# Editing a minibinder against an *Anneissia japonica* phospholipase A2

Our target is acidic phospholipase A2 CM-II-like isoform X1 from *Anneissia japonica*.

Target sequence: MQIIVSTLFLLLIHHGTSIYVGDWETGSPRRRSTRALDQFKSMVRCTTPHRHVLEAYNGYGCWCGFGGGGNPVDETDRCCMNHDQCYSEAIKKHVCSNTDVYIARYEFATTECRSDAASITCIEGSTNHPSHRKCALEICECDSQAALCFKTSSYDSKFLDHDRSACKAE

Starting binder: QEEEEEDEEDEEEEIEEEIQAIEFMMAILPKLIKQLRLNPDMDQEEAKKEIKKLRKVIKELEKELEELKEEEEQ

Folding the sequences together gives this model.
Amino acid sequence: MQIIVSTLFLLLIHHGTSIYVGDWETGSPRRRSTRALDQFKSMVRCTTPHRHVLEAYNGYGCWCGFGGGGNPVDETDRCCMNHDQCYSEAIKKHVCSNTDVYIARYEFATTECRSDAASITCIEGSTNHPSHRKCALEICECDSQAALCFKTSSYDSKFLDHDRSACKAE
Amino acid sequence: QEEEEEDEEDEEEEIEEEIQAIEFMMAILPKLIKQLRLNPDMDQEEAKKEIKKLRKVIKELEKELEELKEEEEQ
Repeated sequence: MQIIVSTLFLLLIHHGTSIYVGDWETGSPRRRSTRALDQFKSMVRCTTPHRHVLEAYNGYGCWCGFGGGGNPVDETDRCCMNHDQCYSEAIKKHVCSNTDVYIARYEFATTECRSDAASITCIEGSTNHPSHRKCALEICECDSQAALCFKTSSYDSKFLDHDRSACKAE
Repeated sequence: QEEEEEDEEDEEEEIEEEIQAIEFMMAILPKLIKQLRLNPDMDQEEAKKEIKKLRKVIKELEKELEELKEEEEQ
């Protein structure tokens, strides 16, 4: 398994898709990014055809965006529900604090972006704070799972800006 | 088949998306602060530490947003 992962990583460097190592590939001062959201946005841009990721997903269904509740309206919304639960589990396990799930920075590599073969690999980043390393890796895995979930899920724009008063818990 | 126009359009779209991401975070972080302040299961000293971190992030985002909007206007 290590050999397979290493071989795929090396091969994917040459496929003309950006490889994100660390927080982002460029580090440009004018592109000073927001923390977790900017990282997650980059993952979703890799795994879906959407050019404007925030417009496509923020406010989708009952779970995509801040908060959430009730039954997910479709597969994409279930991805968002599972993503929210992933963050909550990291807090419950005391791997992350309540705020660290939103501001943790992590390193990852992507391959074959915008294709069916798109993949994401979380990399344990080098940081001055080893205690934050576990949280960053955990959040990276949460974000990766959601981005890959979006790749294989149906999307229906009628659920964008969904009226959340219609979301009923059962 | 890479065109200069398409590369410039992609860069402008990245700036707009970064602005949108910052604006989204700036709308969310105050709500998270409110949730931390009102959470009965959380230690008050721990909540104060988390809120202090969030307020620092908000200030950094405000500064970044101003810089990005100046760049967009040019």

Every structure and outcome here is computed, with effects judged by comparing predicted interfaces rather than by measurement.

## Step 1: Glu5→Asn/Glu8→Asp/Glu17→Asp/Ala21→Gly

We begin in the binder's first helix, where Glu17 pairs with target Lys41 and Arg45 and hydrogen-bonds to His52, while Ala21 rests on target Leu37. Loop residues Glu5 and Glu8 have no steady partner.

The predicted result is a gain in binding, so this becomes our reference, the design we edit next. Asp17 keeps the Arg45 salt bridge and a backbone hydrogen bond to Lys41, while Gly21 only grazes the target. The thinner contacts don't explain the gain.

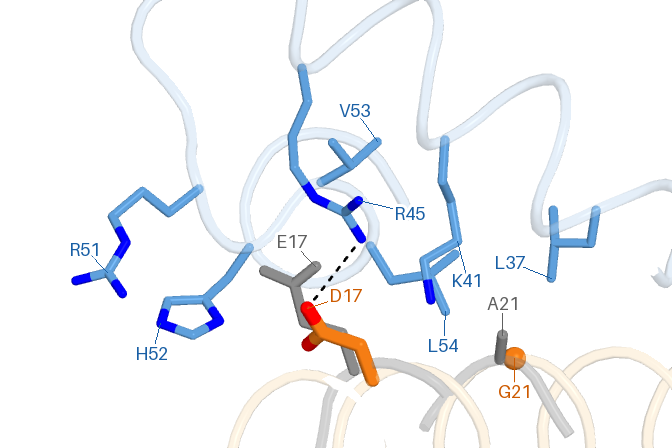
Glu17→Asp/Ala21→Gly near target Leu37, Lys41 and Arg45, with old side chains gray, new ones orange and target residues blue. In every panel, a dashed line is a polar contact in that particular model; the text counts only contacts that most of the models share.

## Step 2: Glu11→Asp/Leu32→Phe/Glu50→Lys/Glu71→Arg

Binder Leu32 lies against target Tyr102, and Glu50, in the second helix, hydrogen-bonds to target Ser97 and Thr99. The other two make no lasting contact.

We'd expect far weaker binding, and we keep the reference. The variant finds no reliable placement. Lysine cannot accept hydrogen bonds as glutamate does, and phenylalanine may crowd its site, but we can't separate these effects.

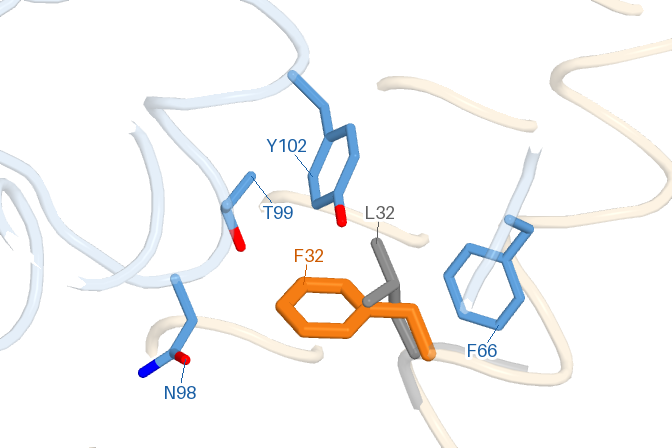
Leu32→Phe laid onto the earlier pose, near target Phe66, Asn98 and Tyr102.

## Step 3: Glu6→Thr/Lys53→Thr

Binder Lys53 forms a salt bridge with target Asp100 and leans on Thr99 and Ile103. Glu6 has no regular partner.

This binder is predicted to outperform the reference, and replaces it. Thr53 gives up the bridge and makes only light contact, but binder Leu32 and Glu50 now engage target Asn98. Perhaps the shorter side chain lets its neighbors settle, though Thr6 may contribute too.

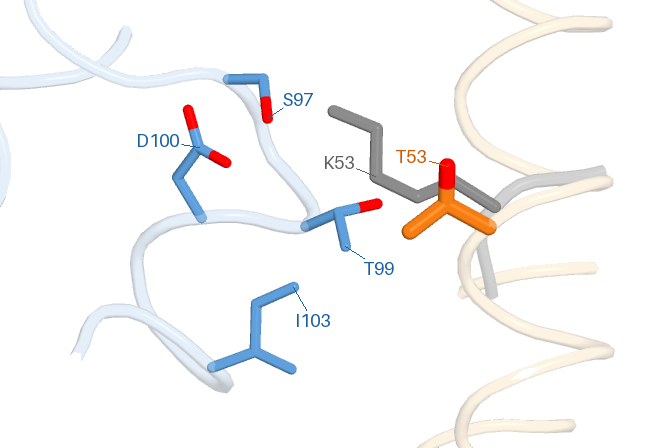
Lys53→Thr beside target Thr99, Asp100 and Ile103.

## Step 4: Gln20→Tyr/Met42→His

Here binder Gln20 hydrogen-bonds to target Glu55, while Met42, between the helices, brushes target Asn98.

We classify the pair as strongly affinity-reducing in the prediction, and set it aside. No dependable pose emerges. A rigid ring may fit poorly where glutamine sat, but His42 could equally be responsible.

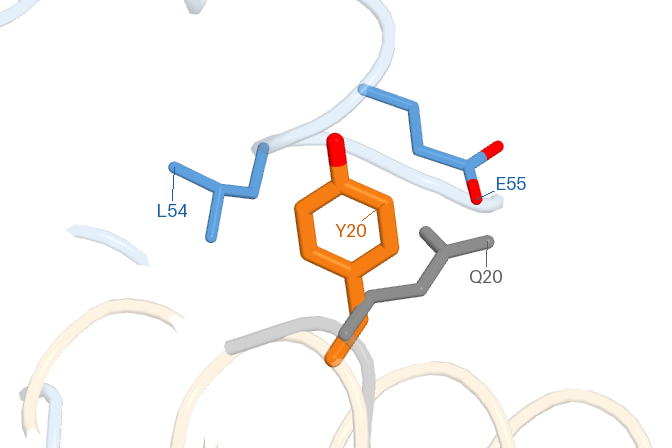
Gln20→Tyr beside target Leu54 and Glu55.

## Step 5: Glu9→Leu

Now take a single edit, at a glutamate in the binder's opening loop that holds nothing steadily.

When we examine predicted binding, we find a gain, and Leu9 joins the reference. The pose shifts, and the leucine settles against target Arg45 and Arg51. Arginine has a hydrocarbon stem beneath its charged tip, which probably gives leucine a useful surface to cover.

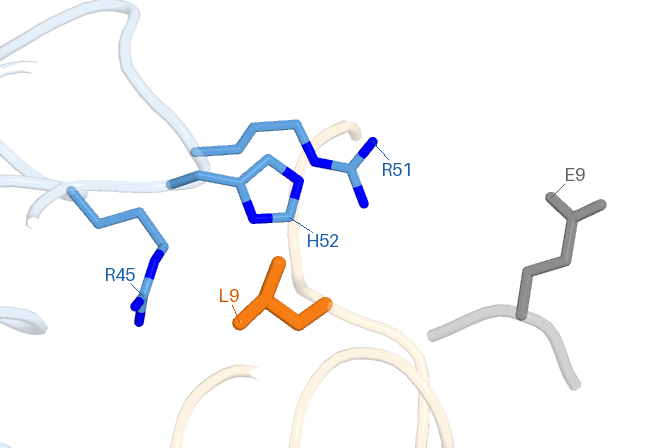
Glu9→Leu near target Arg45 and Arg51, with the old binder laid onto the new pose.

## Step 6: Leu32→Phe/Leu68→Phe

Binder Leu32 now sits against target Asn98 and Tyr102, while Leu68 has no stable target contact.

We'd expect binding far below the reference's, so both leucines stay. Phe32 keeps the same partners, but the pose moves, and Phe68 finds none. Both variants carrying Phe32 fare badly, which suggests a size limit, although neither isolates that edit.

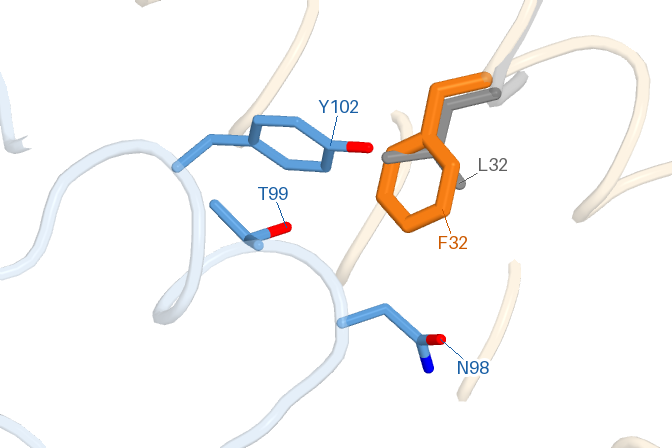
Leu32→Phe beside target Asn98, Thr99 and Tyr102.

## Step 7: Glu18→Tyr/Glu71→Gly

Both binder glutamates touch target Arg31, Glu71 through a salt bridge. Glu18 also sits near the like charge of target Asp38.

This variant is predicted to underperform, and the reference stands. In a shifted pose, Tyr18 only skims target Thr34, Asp38 and Lys41, and Gly71 loses the bridge. Letting go of Arg31 may cost more than relieving the repulsion returns.

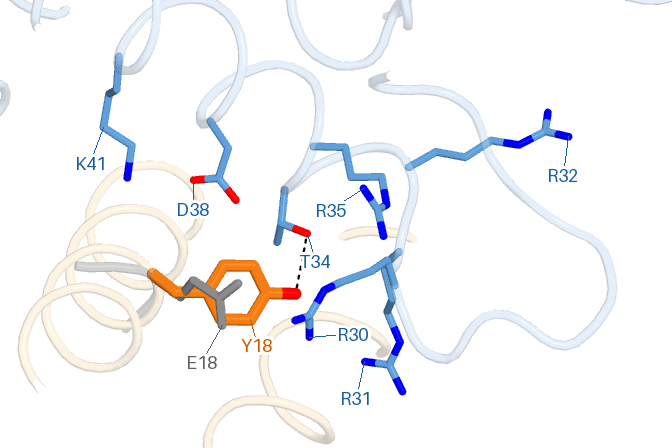
Glu18→Tyr near target Arg31, Thr34, Asp38 and Lys41.

## Step 8: Glu11→Asp/Glu13→Ser/Asp17→Thr/Glu64→Phe

Look at the salt bridges: binder Glu13 pairs with target Arg51, Asp17 with Lys41 and Arg45, and Glu64 with Arg35. Glu11 has no steady partner.

The prediction classes this set as strongly affinity-reducing, and we leave it behind. The binder no longer docks convincingly, plausibly because the edits strip away charges that complemented the target's basic residues.

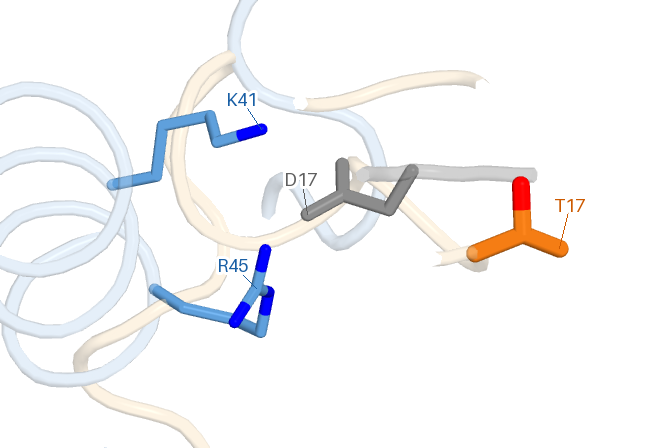
Asp17→Thr laid onto the earlier pose, beside target Lys41 and Arg45.

## Step 9: Glu14→Arg/Met25→Leu/Glu72→Arg

Binder Met25 touches target Leu37 and Tyr102. Neither glutamate has a persistent contact.

Predicted binding shows a gain, and we carry all three edits forward. Leu25 retains only Leu37, and the new arginines find no partners. As the pose shifts, however, binder Asp7 gains a hydrogen bond to target Ser42 and a salt bridge to Arg45. That may explain the gain, though we can't credit any one edit.

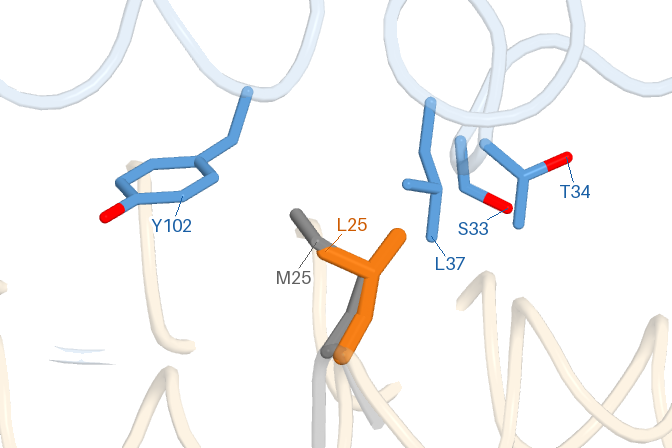
Met25→Leu near target Leu37 and Tyr102.

## Step 10: Asp7→Gly/Phe24→Leu/Gln44→Lys

Binder Asp7 holds target Ser42 and Arg45, and Phe24 spans target Leu37, Leu54 and Asn58. Gln44 makes no regular contact.

We'd expect weaker binding, so the reference is unchanged. The pose moves, Gly7 loses the polar bonds, and Leu24 reaches only Asn58. Either loss could matter.

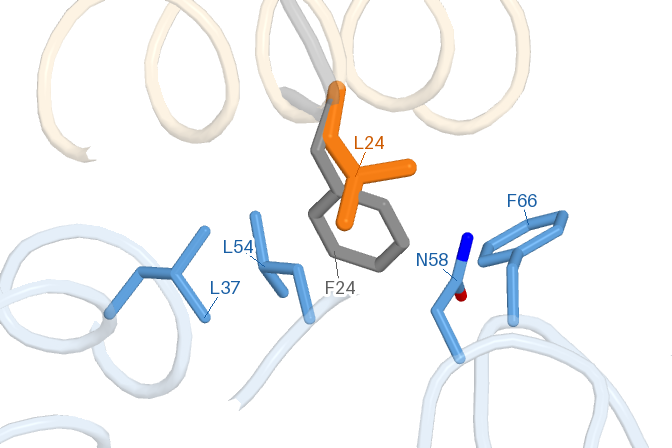
Phe24→Leu near target Leu37, Leu54 and Asn58.

## Step 11: Phe24→Leu/Met42→Ile

The same edit to binder Phe24 now comes with one at Met42, which lightly touches target Asn98.

This binder is predicted to fall far short of the reference, and is dropped. Ile42 has no steady contact, Leu24 again keeps only target Asn58, and binder Leu25 slips off target Leu37 as the pose changes. Leucine seems too small to cover the ring's patch.

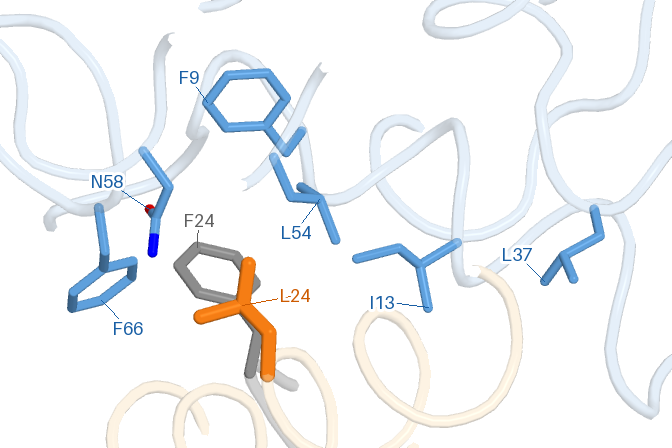
Phe24→Leu with target Leu37, Leu54, Asn58 and Phe66.

## Step 12: Leu36→Asp/Glu50→Val

Binder Leu36 rests on target Asn98, and Glu50 hydrogen-bonds to Asn98 and Thr99, including their backbone.

We class these edits as sharply affinity-reducing in the model, and keep neither. There is no trustworthy pose. Valine's side chain cannot make those bonds, and aspartate puts a charge where leucine packed, so both are plausible causes.

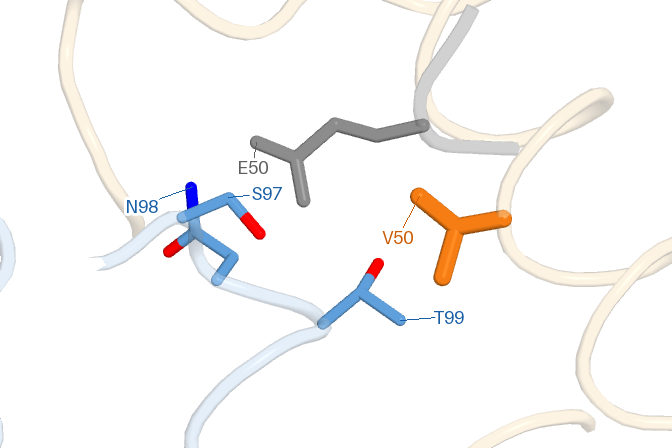
Glu50→Val laid onto the earlier pose, near target Ser97, Asn98 and Thr99.

## Step 13: Gln1→Asn/Gln20→Ala

Binder Gln20 now only grazes target Leu54 and Glu55, and Gln1 has no fixed partner.

Here the predicted result is parity, and we retain the reference. Ala20 still brushes Leu54, while a shift in pose trades some contacts elsewhere. Position 20 apparently contributes little by now.

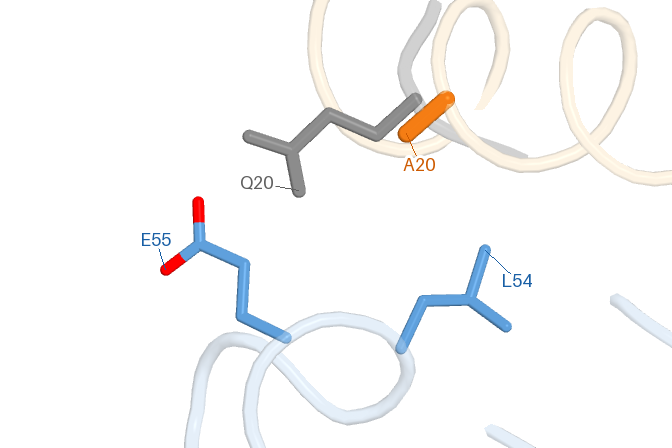
Gln20→Ala beside target Leu54 and Glu55.

## Step 14: Glu11→Pro/Met26→Lys/Leu54→Ala

Of these binder residues, only Leu54 has a steady contact, with target Thr99.

We'd expect binding on par with the reference, which stays. Ala54 scarcely reaches Thr99, but binder Leu32 picks up that contact, perhaps compensating. Pro11 and Lys26 remain unengaged.

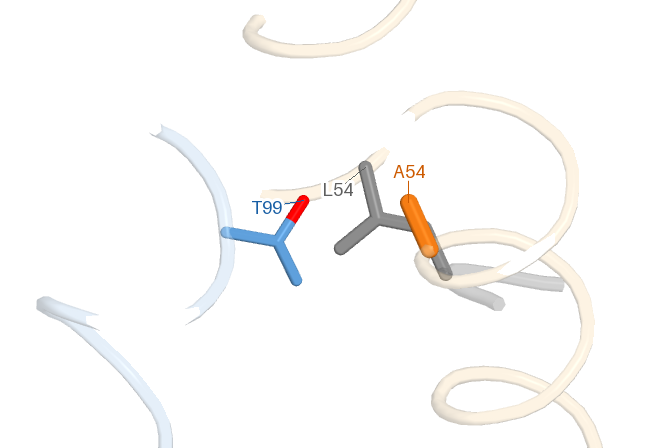
Leu54→Ala beside target Thr99.

## Step 15: Gln1→Asn/Asn5→Phe/Thr6→Glu/Phe24→Leu

Binder Asn5 now lies against target Tyr20, Thr6 hydrogen-bonds to target Ser18, and Phe24 covers target Leu37, Leu54 and Asn58. Gln1 is free.

The variant is predicted to underperform by a wide margin, so we discard it. In an altered pose, Phe5 reaches target Arg45, Cys46, Cys113 and Arg114. But Glu6 loses its partner, binder Asp7 leaves target Ser42, and Leu24 makes only glancing contact. Those losses probably outweigh the new packing.

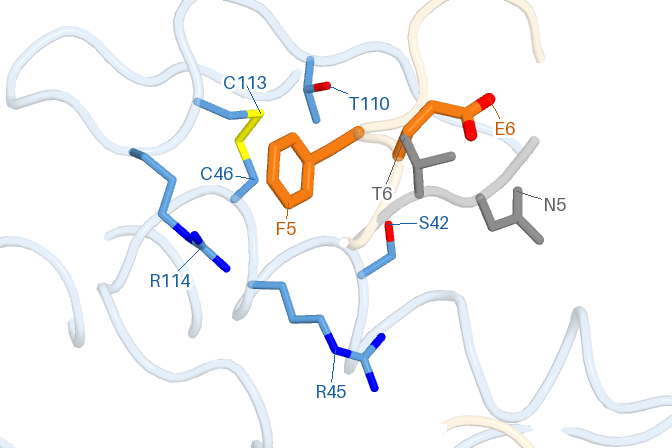
Asn5→Phe/Thr6→Glu near target Arg45, Cys46, Cys113 and Arg114, with the old binder laid onto the new pose.

## What the predictions favor

The best design carries the edits from steps 1, 3, 5 and 9. It has a confidently modelled interface and is predicted to bind far better than the start.

Final binder: QEEENTDDLDEEERIEDEIQGIEFLMAILPKLIKQLRLNPDMDQEEAKKEIKTLRKVIKELEKELEELKEEREQ

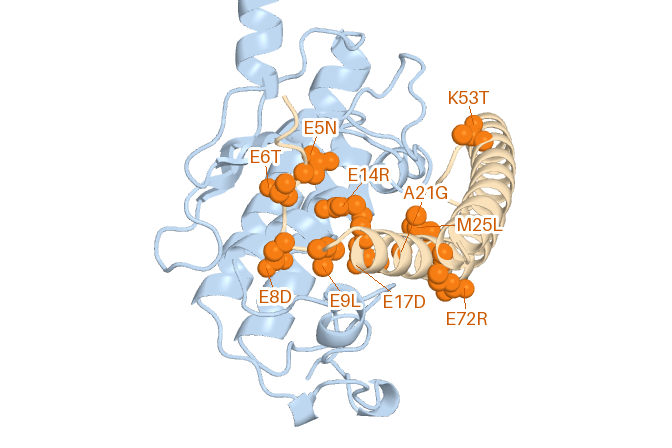
The final complex, with the target pale blue, the binder pale orange and side chains that differ from the start as orange spheres.

So what does this target want? Against its basic patch of Lys41, Arg45, Arg51 and Arg114, the predictions favor acidic binder residues at 7, 8, 13 and 17. They also favor leucine at 9, the only edit tested alone.

Further along, they favor an aromatic ring at binder position 24 over target Leu37, Leu54 and Asn58. Aliphatic side chains at binder positions 25, 28, 29, 32 and 36 line target Leu37, Phe66, Asn98 and Tyr102, while glutamate at 50 supplies hydrogen bonds to target Asn98 and Thr99. Binder positions 20 and 54 appear to tolerate alanine.

The changes to avoid, though each was tested alongside others, are shrinking binder Phe24, enlarging Leu32, charging Leu36, replacing Met42 or Glu50, and removing the acids that face the basic patch.